# Nanobody design against a Roseateles DUF3060 protein

The target was a DUF3060 domain-containing protein from Roseateles, possibly a single domain of it.

Target sequence: MICTIAIAALPLSVHAQPKGVGAIEVNDKVISISGNGHQRTFPCNGRKLEVMGSDHVVTTTGECSHVDVSGANNTVNTAIQAKGVLEVAGANQKVNWKAAGEIRQEISGSDHRIVRVP

Starting nanobody (both chains are numbered sequentially): QVQLVESGGGLVQAGGSLRLSCAASGSISGLISMGWYRQAPGKQRELVAAIYSKGNTAYADSVKGRFTISRDNAKNTVYLQMNSLKPGDTAVYYCNLRLRRPGPSTFYWGQGTQVTVSS

Here is the predicted structure of the unmutated complex.
């Protein structure tokens, strides 16, 4: 595994996962994953996490203010700020979430496994 | 207020094709996605296909390679081309539209159109 990556080069070549297609947008407000098959980890830092499309595996560190998972067969492991929002739509989404306080949930679709973890 | 009008359902023999259309009208801003769900008797409503404002798509595994979602942004209309239909595709198909708005609910549903696939 070549671990030395020139951070100044864009797009950044992260060798955490070997596949995935589609746009990933990360800025000071949002982490947005589109397309299919991305396997990524991001520090959320109070941002919104948007996971759209299919077959993504996304883990966050820190807390998100909002988490929005849509499409199909995505797996998301995340932490959500107190009074934050979890939205899940589509099919067969697997979401493991934690929070120190109450959150608002908006769930639609089928075959989800949405679990609050310690 | 947003309204969704589906059309294109019907009865078709196995192996045949249908094209569903869904026209959205009303205040359409902040579009996240348009898509199709279906519900067979005795089953939960499940995703069939979605197309996002960024153009990427999601499909249920059972329809990949047979169904194609597309969008006409000028008409606020989403289409589902359904090829190689199987009796297991028999269901009421619902159009779905999702808007980024303040508040808890951002989902809009059509009234549904029946698709029946005979063997």

All structures and effects described here were computed, and none was measured in the laboratory.

## 1. A58->K

The binder's A58, in CDR2, packed against target G53. Lysine was predicted to weaken binding, so the starting design remained the reference. The variant could not be docked with confidence, perhaps because a long, charged side chain fit poorly so close to the target backbone.

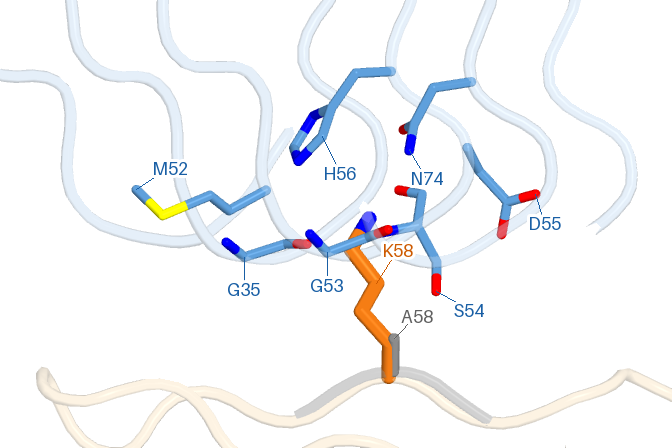
A58->K overlaid on the earlier pose near target G53, S54 and D55, with the old side chain gray, the new one orange and target residues blue. Here and below, any dashes link polar atoms that lie close in one sampled model; a bond that most other predictions lack is treated as absent in the text.

## 2. N56->Y

N56 in CDR2 rested on target S34. With tyrosine, computed binding rose sharply, and this variant became the reference. Y56 covered target G22, S34 and G35 and hydrogen-bonded to the backbone of A23. Glycines leave flat, exposed backbone that probably suited the ring, outweighing lost contacts with target S32, G90 and S110.

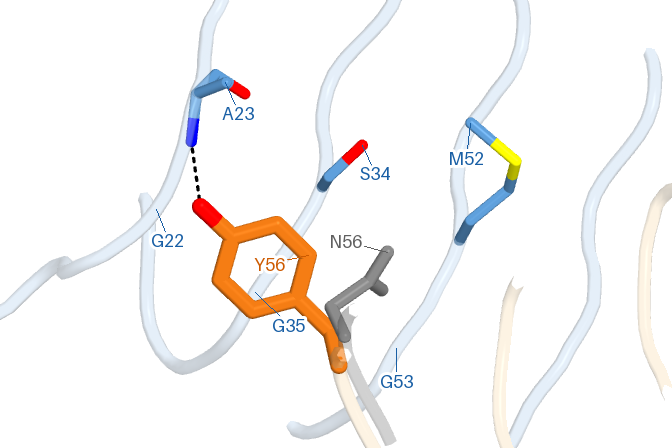
N56->Y beside target G22, A23, S34 and G35.

## 3. G30->N

G30 in CDR1 had no steady contact with the target. The swap was predicted to be neutral and was not kept. Asparagine found no lasting partner either, which likely explains the lack of effect.

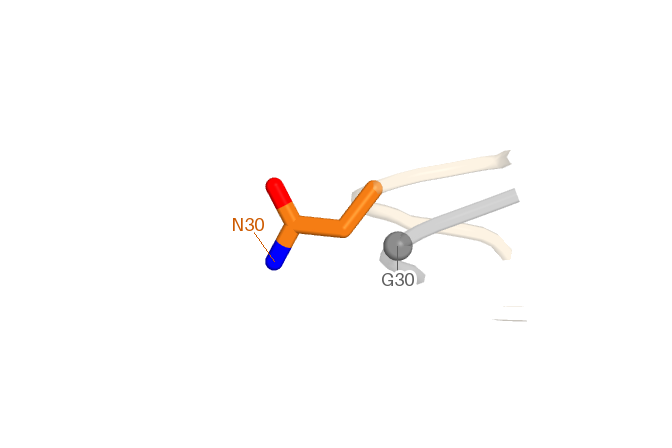
G30->N, with no target residue close enough to draw.

## 4. P104->E

The binder's P104, in CDR3, lay against target E87, R104 and E106. Glutamate scored far below the reference and gave no reliable pose. It may have been repelled by the target's glutamates, while the loop also lost proline's rigidity.

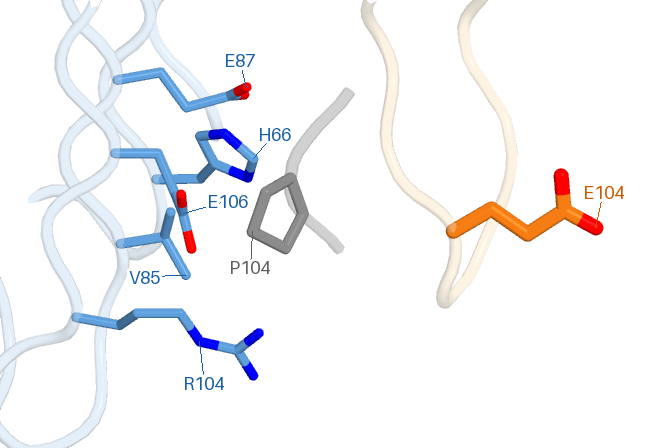
P104->E overlaid on the earlier pose near target E87, R104 and E106.

## 5. Y59->W

Y59 in CDR2 only grazed target S54 and A72. Computed binding went down with tryptophan. W59 brushed target A72 and N73, and such marginal contacts did not explain the loss.

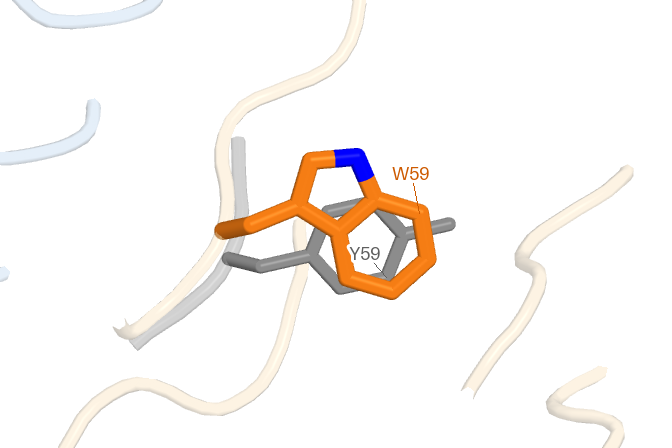
Y59->W, with no target residue near enough to be shown.

## 6. K54->V

The binder's K54, in CDR2, packed on target E25 and formed a salt bridge with it. Valine was predicted to be strongly deleterious. No dependable pose emerged, suggesting that this charge pair, which a short, neutral side chain cannot make, helped anchor the loop.

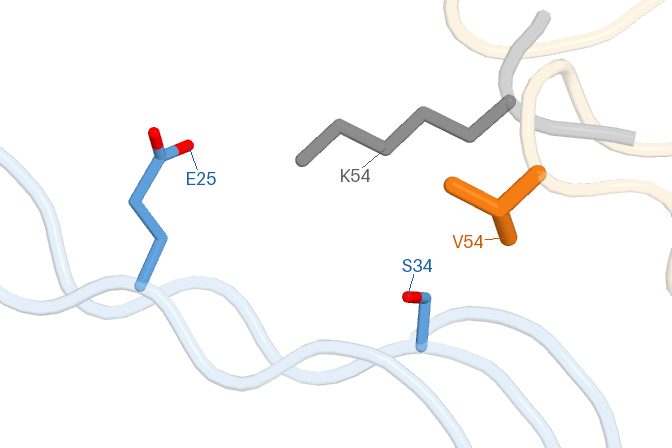
K54->V near target E25 and S34.

## 7. S105->N

S105 in CDR3 hydrogen-bonded to target E87 through both its backbone and its side chain. The asparagine variant scored well below the reference, and its placement was uncertain. The larger amide probably could not reproduce the close fit of serine's hydroxyl.

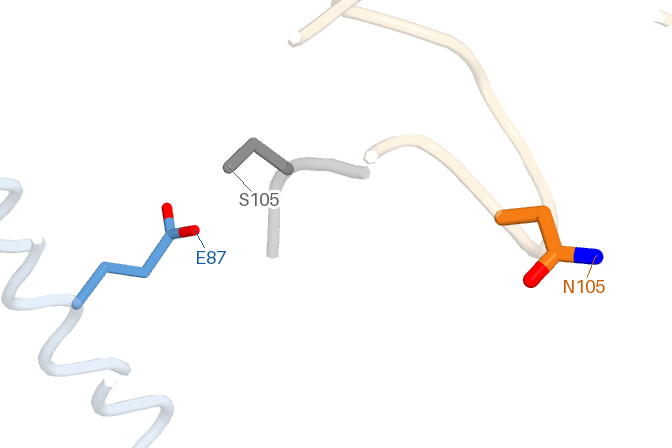
S105->N overlaid on the earlier pose beside target E87.

## 8. I32->Q

I32 in CDR1 made no persistent target contact. Glutamine was predicted to strengthen binding greatly and joined Y56 in the reference. Q32 hydrogen-bonded to target D68, while the binder's Y52 gained backbone hydrogen bonds to target G53 and S70. The amide apparently reached a polar partner that isoleucine could not use.

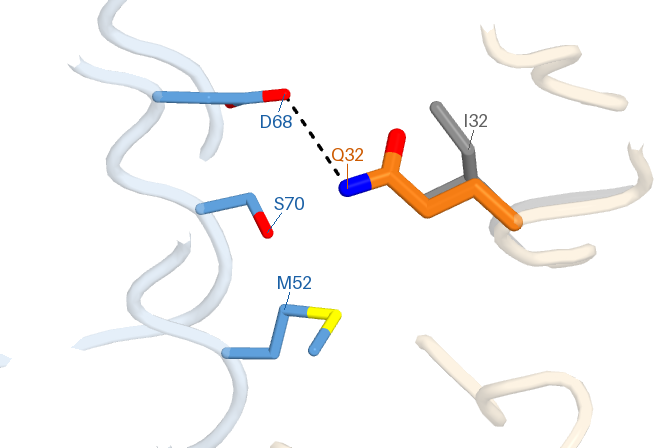
I32->Q near target M52, D68 and S70.

## 9. P104->R

The binder's P104 now packed on target V85, E87, R104 and E106. With arginine, computed binding fell steeply. The new side chain merely skimmed target H66, and hydrogen bonds from the binder's Q32 and Y52 to target D68 and S70 disappeared. Since neither charge had helped, proline's shape or rigidity seemed to matter most.

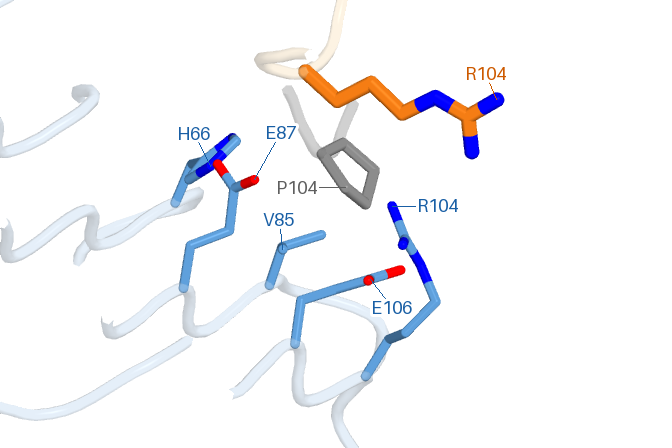
P104->R among target H66, V85, E87, R104 and E106.

## 10. Y52->K

The binder's Y52, in CDR2, packed on target M52 and G53 and hydrogen-bonded to G53, S70 and G71, mostly at their backbones. Lysine was predicted to weaken binding severely, and no convincing pose was found. A flexible, charged chain was probably a poor substitute for a ring on this uncharged patch.

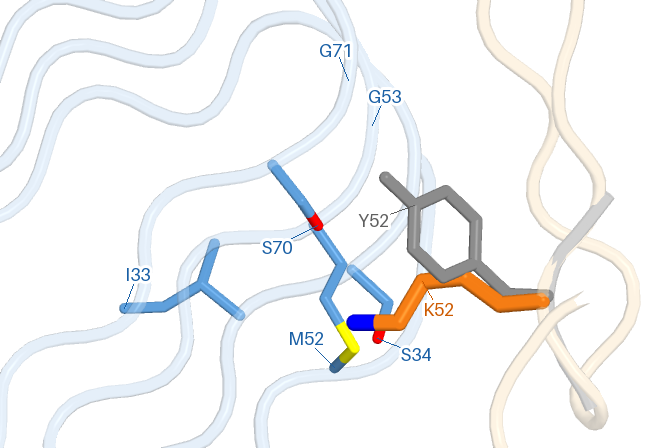
Y52->K overlaid on the earlier pose near target M52, G53, S70 and G71.

## 11. Y52->F

This swap removed the hydroxyl from the same tyrosine, which lay among target M52, G53, S70 and G71. The variant scored above the reference and replaced it. F52 packed on target M52, G53 and S70, and the binder's Q32 and R98 gained hydrogen bonds to S70. The ring seemed to be the essential part, and dropping the hydroxyl may have freed S70 for other partners.

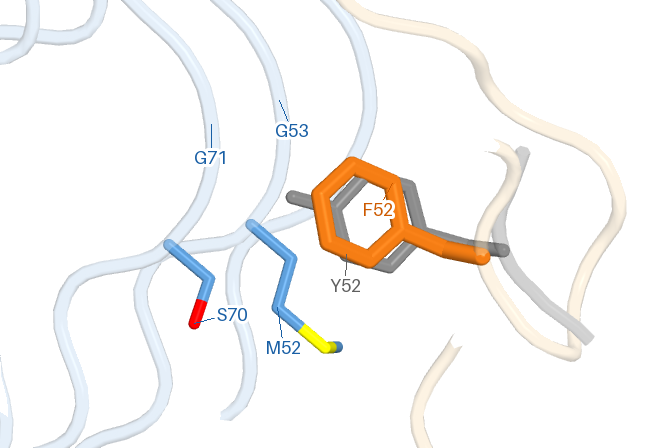
Y52->F against target M52, G53, S70 and G71.

## 12. P104->D

In the new reference, the binder's P104 contacted target V85, R104 and E106. Aspartate was predicted to be highly deleterious. It formed a salt bridge with target R104 but sat near the like charges of E87 and E106, and the binder's Q32 lost its bond to target D68. The new charge pair apparently could not offset repulsion and the loss of proline's fit.

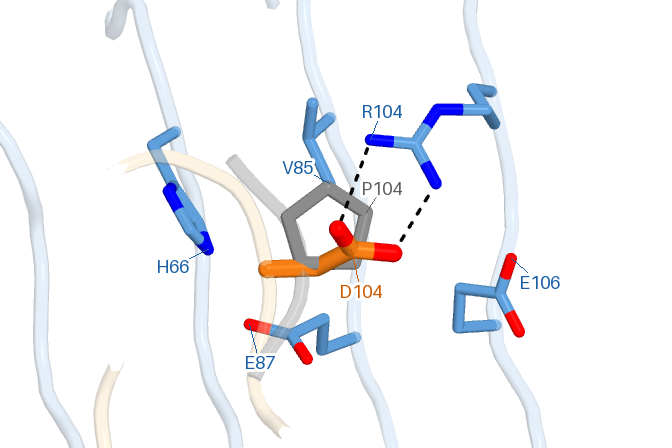
P104->D near target V85, E87, R104 and E106.

## 13. F52->W

The binder's F52 rested on target M52, G53 and S70. Computed binding dropped heavily with tryptophan. W52 kept that packing and added target G71, but binder Q32 lost its bond to target S70 and binder P104 left target V85. The bulkier ring may have displaced neighbouring parts of the interface.

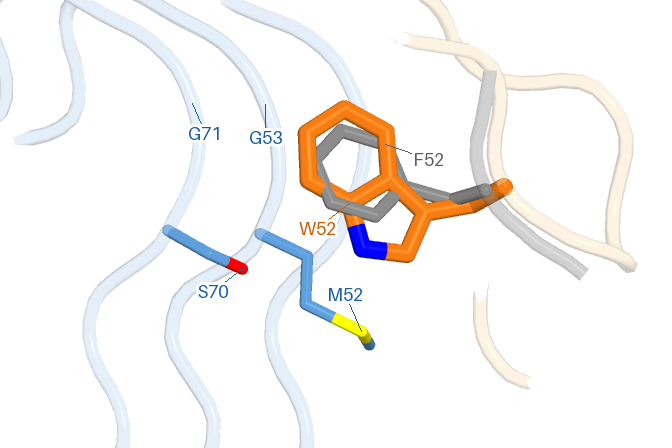
F52->W beside target M52, G53, S70 and G71.

## 14. Y56->F

Y56 covered target G22, A23, S34 and G35 and hydrogen-bonded to the A23 backbone. Phenylalanine scored below the reference. F56 retained the other packing but lost A23 entirely, and binder Q32 lost its bond to target D68. Unlike at binder position 52, the hydroxyl appeared useful here.

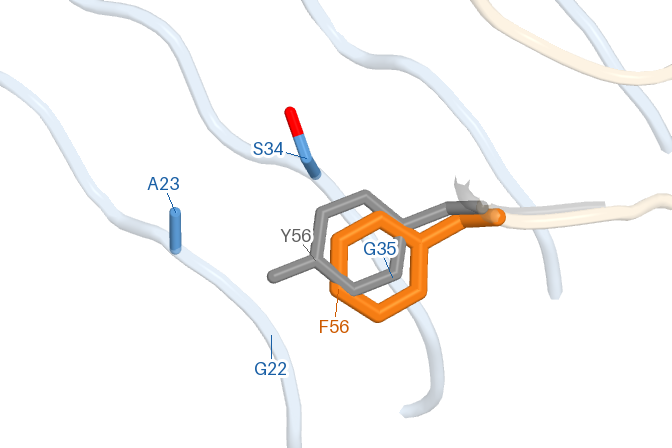
Y56->F near target G22, A23, S34 and G35.

## 15. S105->N

S105 still held target E87 through backbone and side chain, now in a reference carrying Q32 and F52. Asparagine was again predicted to weaken binding, though less severely. N105 kept the backbone bond, but its side chain hydrogen-bonded to target D68 instead of E87. That exchange seemingly did not make up for serine's fit.

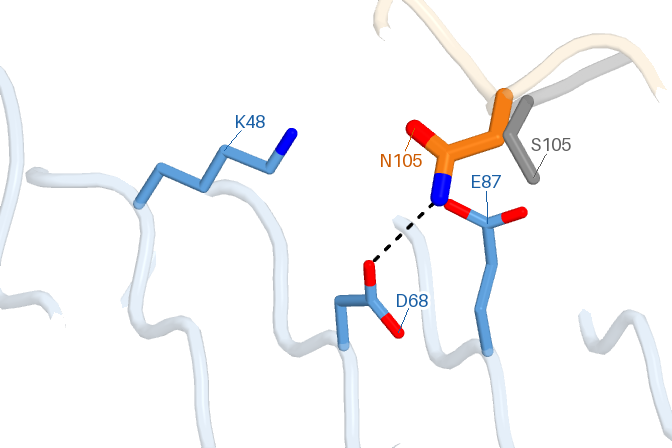
S105->N near target K48, D68 and E87.

## 16. F52->I

The ring of binder F52 spanned target M52, G53 and S70. Isoleucine scored far below the reference. I52 touched only target M52, and binder Q32 lost its bond to target S70. Hydrophobicity alone seemed insufficient, as a branched chain could not cover the same flat surface.

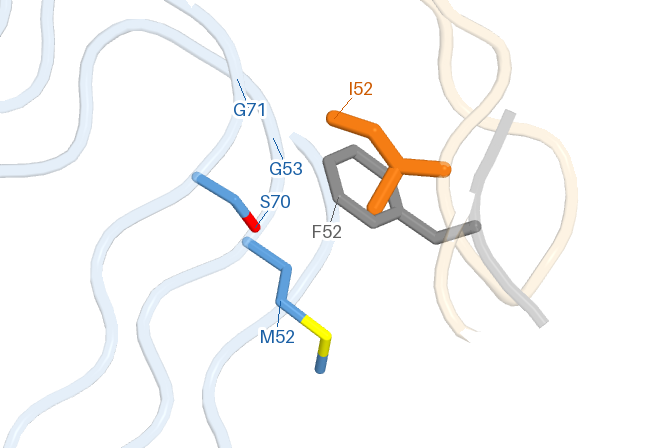
F52->I near target M52, G53, S70 and G71.

## 17. Q32->K

Q32 packed on target M52 and hydrogen-bonded to D68 and S70. With lysine, computed binding went down. K32 kept the packing and formed a salt bridge with D68, but did not bond to S70. A neutral amide linking both partners probably served better, especially as the binder's R98 already paired with D68.

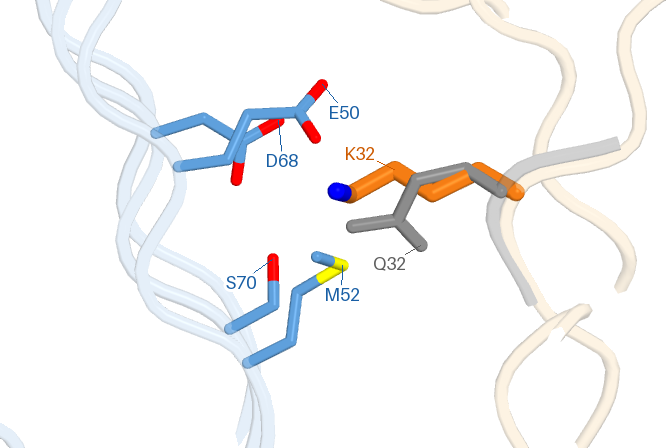
Q32->K near target E50, M52, D68 and S70.

## What the predictions favored

The best design was variant 11, carrying I32->Q + Y52->F + N56->Y. It scored far above the starting nanobody, and its interface was modelled with confidence.

Final sequence: QVQLVESGGGLVQAGGSLRLSCAASGSISGLQSMGWYRQAPGKQRELVAAIFSKGYTAYADSVKGRFTISRDNAKNTVYLQMNSLKPGDTAVYYCNLRLRRPGPSTFYWGQGTQVTVSS

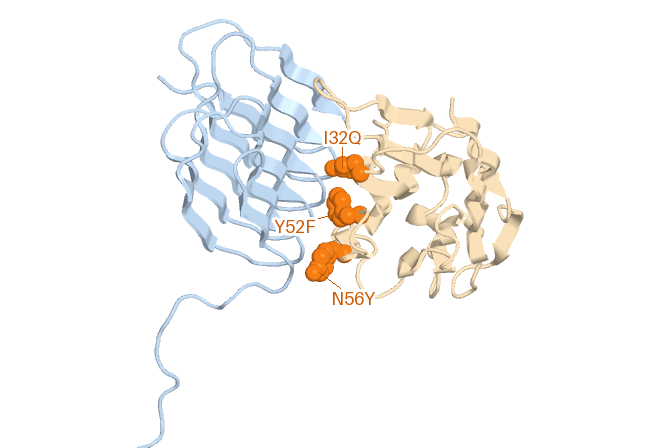
The final complex, with the target pale blue, the binder pale orange and the side chains changed by I32->Q + Y52->F + N56->Y as orange spheres.

The predictions favored aromatic rings from CDR2 on the target's glycine-rich patches: phenylalanine at binder position 52 over target M52, G53 and S70, and tyrosine at 56, whose hydroxyl could reach the target's A23 backbone. Alanine at 58 was preferred to lysine against target G53.

The target's acidic residues called for well-placed polar partners: binder Q32 for D68 and nearby S70, K54 for E25, and S105 for E87. Binder R98 also paired with target D68 and E87, and R100 with E50, though neither was varied. Proline at binder position 104 was preferred against target V85, R104 and E106.

The swaps to avoid, according to the predictions, were charged residues at binder position 104; lysine, isoleucine or tryptophan at 52; valine at 54; and larger side chains such as N105 and W59. A new salt bridge did not bring a predicted gain when it displaced a side chain that already fit.